# Reviewing an antibody interface on a VbhA antitoxin domain

An arginine stands beside a patch of leucines on the largely helical site considered here, putting a positive charge next to a nonpolar surface. The target is an antitoxin VbhA domain-containing protein from an unclassified Massilia, and the binder is an antibody Fv.

Target sequence: MKLTEAERLRHVLQMQANFALEGLVPDQTDLKMQADYVLGHVSLRDMLSYAYAYAAAAKANEIDTLRRA

Starting Fv: VH: EVQLQQPGPVLVKPGPSVKISCKASGFTFTDYLIHWVKQSHGKSLEWIGLVDPKGGLTYYNQQFKGKATLTVDTSSSTAYMDLNSLTSEDSAVYYCTRLSVSEGGFSVWGTGTTVTVSS VL: QIVLTQSPALMAASPGEKVTITCSVSSSVSSLALHWYQQKSETSPKPWIYGASKLASGVPVRFSGSGSGTSYSLTISSMEAEDAATYYCQQAYFFPYTFGGGTKLEIK

Structure prediction before any mutation:
């Protein structure tokens, strides 16, 4: 069954809430993909794949910075 | 008939709070997110935020964090907005609305509640 | 925050004149998330044009919308007295959702 626009927006809102709990701030590419997901132009899989790759890279940079300090 | 019914005008003093209802009828309340919009006297419209009737998750325009609190009561199909610490800058018409980006944007608007804050 | 700038803020047109009002958006948005509303005195806004170019139910065909990216317009091919109203553009692409300042259109 095709997801409704409201269901897609709920997914984005939940993902934003989860990022906030982890102290993560989405970049502009994340925000665009989230908006395009709500419109049905980006798949859930692609949006989540980018978001988690971004979050993982941000966490890795934070750990690397602490090691060099 | 799809409707969002709001109370009529309210006159309040600065300082306390006011709670505005938005009663939905003619559609399944939990299928839509309810948005709120402020319209200052004859001027532009400002998006306040939204509430998801499934579980009460909210998202606010940063300009209204701390000023507005959005809640729902699914048993009565009613959304609420509480405005605290009222000042004259809160005088406006407040609308609840529901959004369908692919089928009309804000396609169903509440009847509007005029809030007047005067000393 | 995405700023929508409408031009002109106020205008008048005679019956039969072509009217064009514009909405400039500070960053590119999807046209599918760019909407227009009509508001008459003491009433709630009405959906008018959605997805930049699609007419809401009951909107006369003399209305049209166009644009993409950062530049959008609403056109009335032949002004009628009932078209006198305030028109708002709105974007629902990036949070927070934002509205233009409005264009008040009067009949001469």
């Amino acid at each position: 069954m095709k997801l409704t626009e409201a269901e897609r927006l709920r997914h984005v809102l939940q993902m934003q809430a989860n990022f906030a709990l982890e102290g993560l701030v989405p970049d502009q590419t994340d925000l665009k993909m989230q908006a395009d997901y709500v419109l049905g132009h980006v798949s859930l899989r692609d949006m989540l794949s980018y978001a988690y790759a971004y979050a993982a890279a941000a966490k890795a940079n934070e750990i690397d910075t602490l090691r060099r300090a | 008939e799809v409707q969002l019914q709001q109370p009529g005008p309210v006159l309040v003093k600065p300082g306390p709070s006011v709670k505005i209802s938005c009663k939905a009828s003619g559609f399944t309340f939990t299928d839509y997110l309810i948005h709120w919009v402020k319209q200052s006297h004859g001027k532009s419209l400002e998006w306040i935020g939204l509430v998801d009737p499934k579980g009460g998750l909210t998202y606010y325009n940063q300009q209204f964090k701390g000023k507005a609190t959005l809640t729902v009561d699914t048993s009565s199909s009613t959304a609420y907005m509480d405005l605290n610490s009222l000042t004259s800058e809160d005088s406006a018409v407040y609308y609840c609305t529901r959004l369908s980006v692919s089928e009309g944007g804000f396609s169903v608007w509440g009847t509007g509640t005029t809030v007047t804050v005067s000393s | 925050q995405i700023v929508l700038t409408q031009s002109p803020a106020l205008m008048a047109a005679s019956p039969g004149e072509k009217v064009t009002i514009t909405c400039s958006v500070s960053s590119s948005v999807s046209s599918l998330a760019l909407h227009w509303y009509q508001q008459k005195s003491e009433t709630s806004p009405k959906p008018w044009i959605y997805g930049a170019s699609k007419l809401a139910s009951g909107v006369p065909v003399r209305f049209s919308g166009s644009g993409s990216g950062t530049s959008y317009s609403l056109t009335i091919s032949s002004m009628e007295a009932e078209d006198a109203a305030t028109y708002y553009c709105q974007q629902a692409y990036f949070f927070p959702y934002t509205f233009g300042g409005g264009t008040k259109l009067e009949i001469k």

All structures, and all judgments of whether binding rises, falls or holds, are computed rather than measured. Numbering is sequential along each chain and follows no antibody scheme. Each step modifies the incumbent, the best design so far, and is compared with it.

## The heavy-chain rim

In step 1, heavy-chain S102→T scores below the starting design. This CDR-H3 serine has no stable contact with the target, and the threonine variant cannot be placed reliably. Threonine adds a methyl group close to the backbone, but the contacts do not explain the loss.

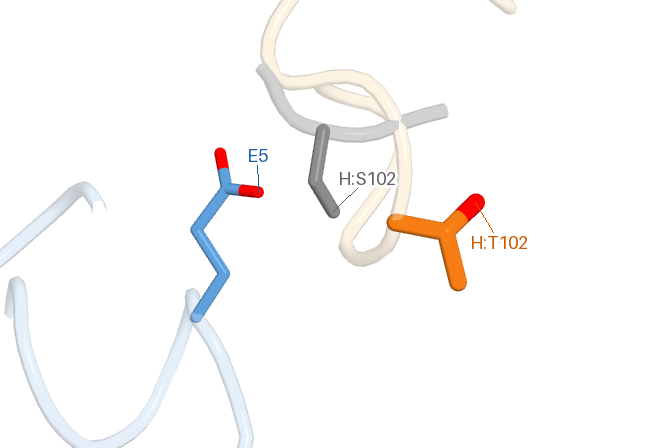
Heavy-chain S102→T is overlaid on the incumbent's pose near target E5, with the old side chain gray, the new one orange and the target blue. Here and below, any dashes link polar atoms that lie close in one sampled model; only those that persist from model to model count as bonds in the text.

Step 2, heavy-chain D31→Y, is predicted to impair binding. The CDR-H1 aspartate only grazes target A6 and R10, and the variant's binding mode is uncertain. Losing a negative charge near the arginine may matter, as may the ring's bulk.

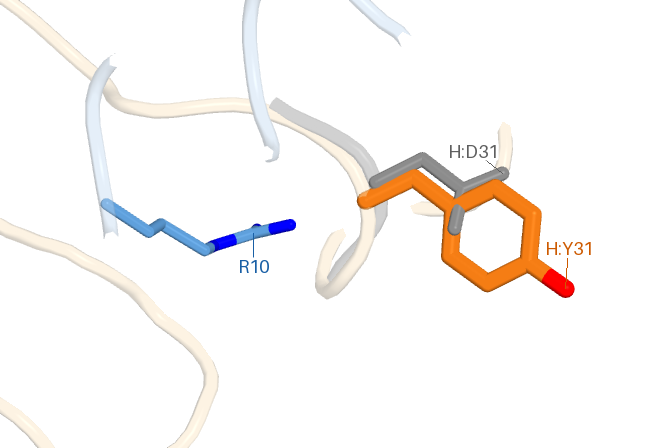
Heavy-chain D31→Y is shown in the incumbent's pose beside target R10.

## CDR-L3 and the surroundings of target R10

With light-chain Y93→S + F95→R in step 3, computed binding goes down. In the incumbent's CDR-L3, Y93 lies against target A35, D36 and L39 and hydrogen-bonds to D36, while F95 covers target L9 and L13. No dependable complex emerges for the variant. Serine probably lacks tyrosine's reach, and arginine brings charge to a nonpolar patch, but their effects cannot be separated.

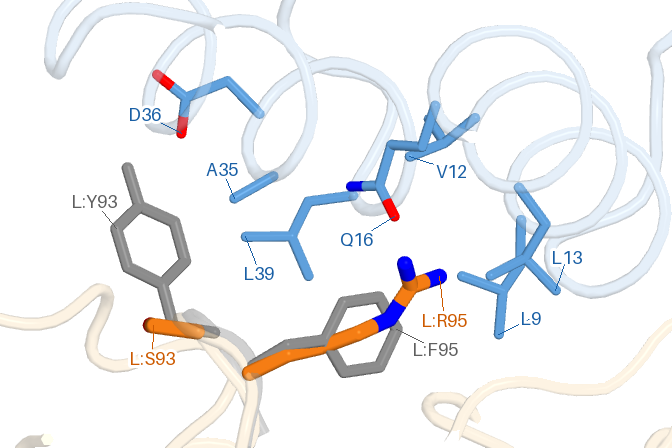
Light-chain Y93→S + F95→R is overlaid on the incumbent's pose with target L9, L13, A35, D36 and L39.

Step 4 combines heavy-chain T30→I + D52→Y and underperforms in silico. Both original residues engage target R10, T30 through a backbone hydrogen bond and D52 through packing and a salt bridge. The variant's contacts are unresolved. Isoleucine could in principle keep a backbone bond, whereas tyrosine cannot replace the charge, so the salt bridge is a suspect, though this pair does not isolate it.

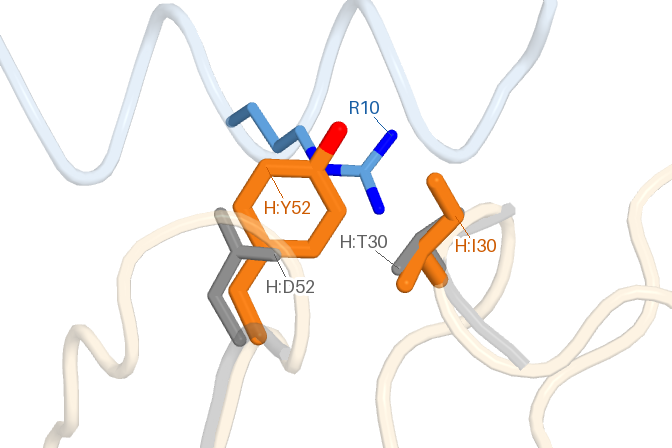
Heavy-chain T30→I + D52→Y appears around target R10, using the incumbent's pose.

## CDR-H2 beside target L13

Heavy-chain L57→N, step 5, is predicted to be damaging. The leucine rests on target L13, and with asparagine the Fv has no well-defined placement. A polar amide is plausibly a poorer partner for that hydrocarbon side chain.

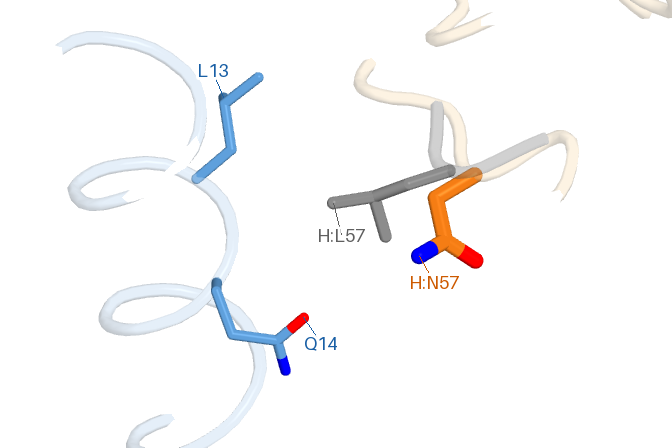
Heavy-chain L57→N is superimposed on the incumbent's pose near target L13 and Q14.

Step 6 makes heavy-chain L57→P, and computed binding goes up. Proline retains the contact with target L13 and adds Q14 and A17. Its compact ring is nonpolar, unlike asparagine's amide, and restricts the backbone, which may settle the loop against the helix. This variant becomes the incumbent.

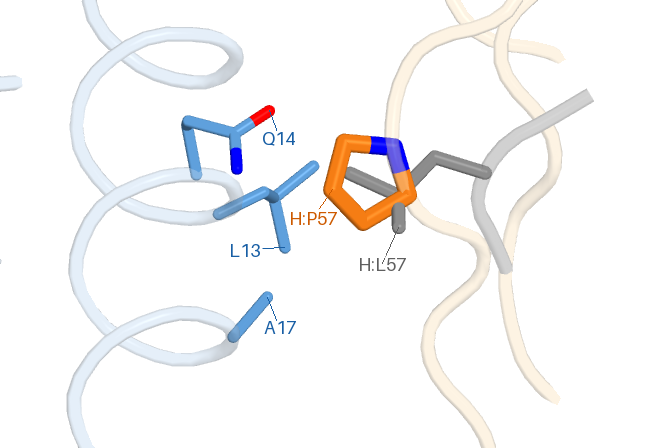
Heavy-chain L57→P is shown with target L13, Q14 and A17.

## CDR-L1 and target H41

In step 7, light-chain L32→E scores far above the incumbent. There, the leucine touches only target H41, a loop residue. Glutamate lies against both L39 and H41 and hydrogen-bonds to the histidine. It appears to suit this mixed surface because its methylene groups supply packing while its carboxylate gives the imidazole a polar partner. The substitution is carried forward.

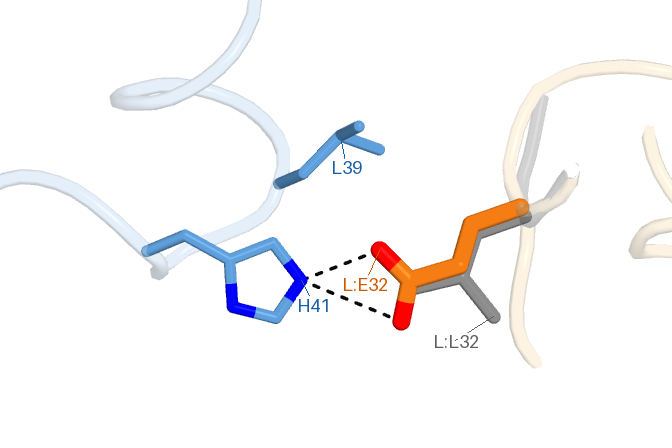
Light-chain L32→E is shown beside target L39 and H41.

Step 8, heavy-chain D31→F + light-chain E32→L, sends computed binding sharply down. The phenylalanine, like the aspartate, merely brushes target A6 and R10. The restored leucine touches target L39 and H41 but loses the hydrogen bond. Given step 7, the reversion probably explains much of the drop, suggesting that packing alone cannot match glutamate's polar interaction. The heavy-chain substitution may also contribute, and neither is kept.

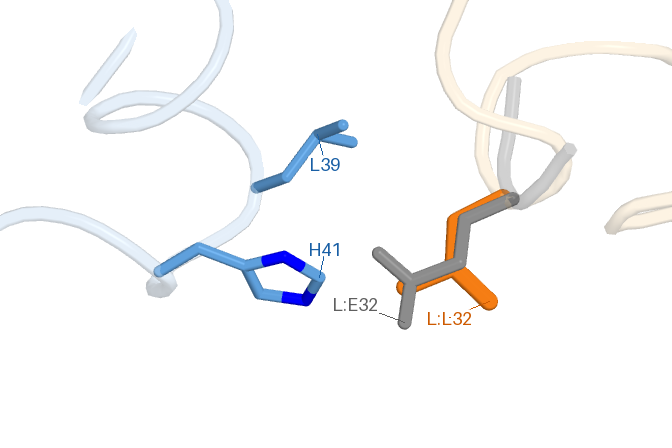
Light-chain E32→L is shown beside target L39 and H41.

## The CDR-L3 aromatics

Light-chain F95→I underperforms in silico in step 9. Phenylalanine sits firmly against target L9 and L13, whereas isoleucine scarcely reaches them. Being hydrophobic seems insufficient here: the ring's length and breadth probably let it span both leucines.

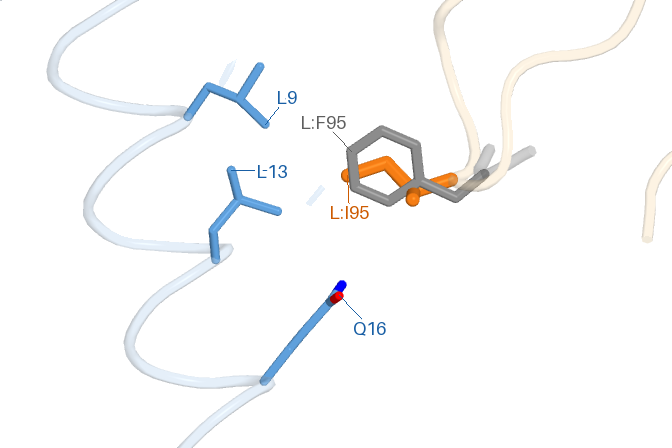
Light-chain F95→I is shown with target L9, L13 and Q16.

Step 10, heavy-chain S100→N + light-chain Y93→D, is predicted to impair binding severely. The serine has only a glancing contact with target E5, while the tyrosine provides packing on target A35, D36 and L39 and a hydrogen bond. The variant yields no trustworthy complex. Aspartate removes the ring and could repel target D36, although the asparagine's share of the loss is unknown.

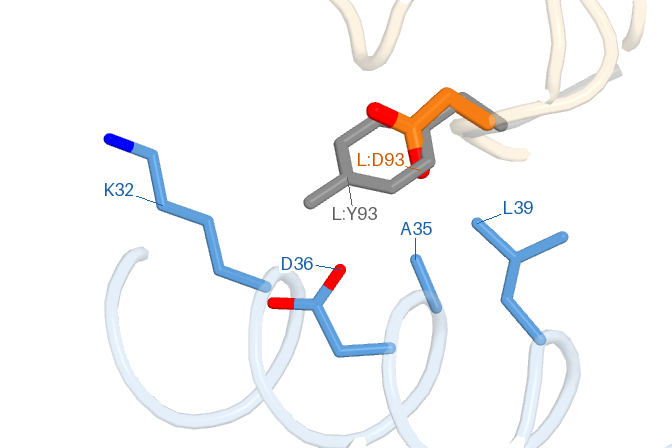
Light-chain Y93→D is overlaid on the incumbent's pose with target K32, A35, D36 and L39.

## Along the helix bearing target R10 and L13

Heavy-chain L50→M, step 11, is predicted to be tolerated, with essentially no change. Methionine keeps the contact with target L13 and adds L9, while heavy-chain L33 picks up target A6. These extra contacts bring no computed advantage, perhaps because a flexible side chain costs more to immobilize. The incumbent keeps its leucine.

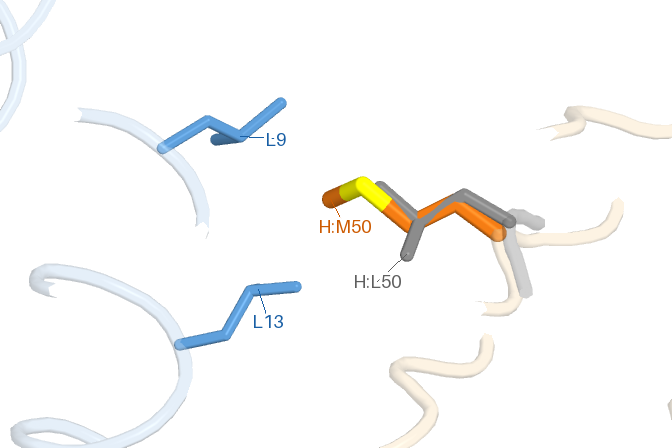
Heavy-chain L50→M is shown with target L9 and L13.

In step 12, heavy-chain Y59→F scores about level with the incumbent. Either ring rests on target L13, so the hydroxyl appears to add little. The substitution is not adopted.

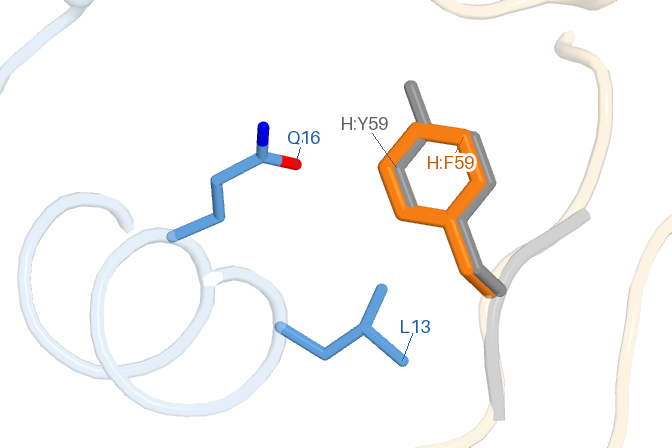
Heavy-chain Y59→F is shown near target L13 and Q16.

With heavy-chain D52→L in step 13, computed binding goes down steeply. Leucine is roughly aspartate's shape but cannot form its salt bridge to target R10, and the variant's position on the target is uncertain. This single substitution isolates the position as step 4 does not, and both results fit a need for negative charge.

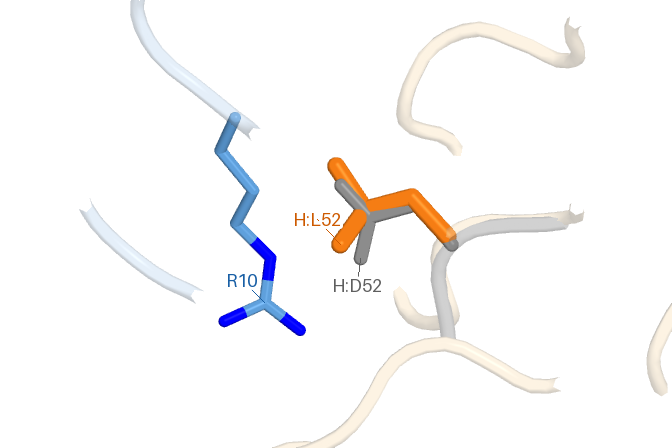
Heavy-chain D52→L is placed in the incumbent's pose next to target R10.

Step 14, light-chain Y93→S + F95→L, scores far below the incumbent. It removes one ring from target A35, D36 and L39 and the other from target L9 and L13, leaving no reliable model of the complex. Unlike step 3, it introduces no charge, so lost aromatic packing and the lost tyrosine hydrogen bond are plausible causes. Neither substitution can be blamed alone.

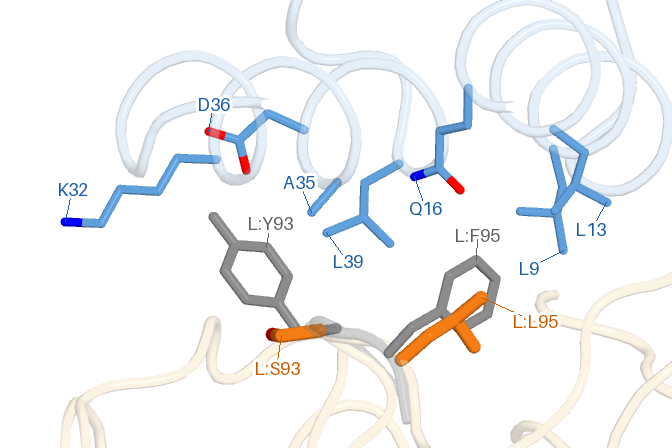
Light-chain Y93→S + F95→L is overlaid on the incumbent's pose with target L9, L13, A35, D36 and L39.

In step 15, heavy-chain Y59→K + F106→N is predicted to improve binding. Lysine preserves the packing on target L13 that tyrosine and phenylalanine provide, presumably through its methylene groups, and adds a hydrogen bond to target Q16. Heavy-chain position 106 has no persistent target contact before or after, yet elsewhere in CDR-H3, V101 gains target V38 and S102 hydrogen-bonds to target E5. The asparagine may let that loop shift, but the credit belongs to the pair, and both are kept.

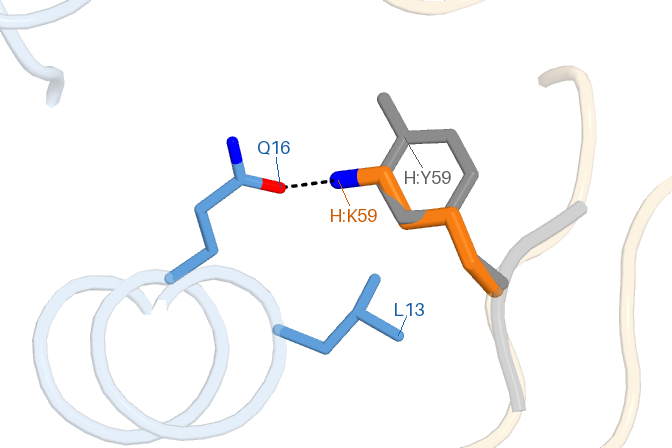
Heavy-chain Y59→K is shown near target L13 and Q16.

## The whole interface

The best design carries heavy-chain L57→P + Y59→K + F106→N and light-chain L32→E, and its computed binding is far above that of the starting Fv.

Final Fv: VH: EVQLQQPGPVLVKPGPSVKISCKASGFTFTDYLIHWVKQSHGKSLEWIGLVDPKGGPTKYNQQFKGKATLTVDTSSSTAYMDLNSLTSEDSAVYYCTRLSVSEGGNSVWGTGTTVTVSS VL: QIVLTQSPALMAASPGEKVTITCSVSSSVSSEALHWYQQKSETSPKPWIYGASKLASGVPVRFSGSGSGTSYSLTISSMEAEDAATYYCQQAYFFPYTFGGGTKLEIK

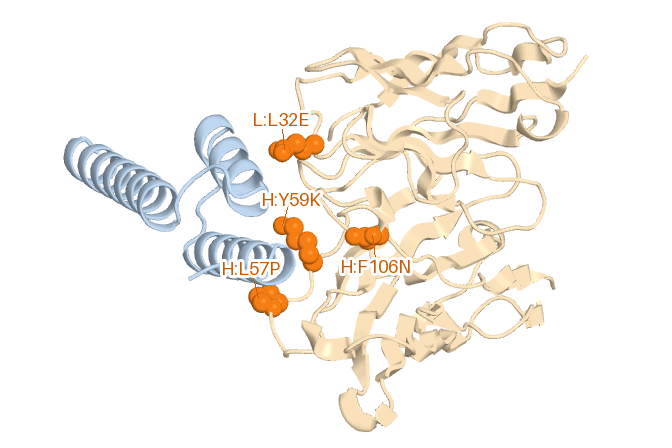
The final complex shows the target in pale blue and the Fv in pale orange, with side chains that differ from the start as orange spheres.

The predictions favor aromatic packing flanked by matched polar contacts. Light-chain F95 covers target L9 and L13, and light-chain Y93 meets target A35, D36 and L39, although the tyrosine is only ever replaced alongside another residue. Light-chain F94 and heavy-chain L33 add packing but remain untested. Two acidic residues have the clearest support: heavy-chain D52 opposite target R10, and light-chain E32 opposite target H41.

On the heavy chain, the models accept leucine or methionine at 50 and prefer proline at 57, which in the final complex rests on target Q14 and A17. They also favor lysine at 59 together with asparagine at 106, in a design whose CDR-H3 residues S100, V101 and S102 all hydrogen-bond to target E5.

The predictions argue against replacing either key acid with leucine, stripping the rings from light-chain 93 and 95, or placing asparagine at heavy-chain 57. Even the heavy-chain rim calls for care, since tyrosine at 31 and threonine at 102 each lower computed binding at positions that start with little target contact.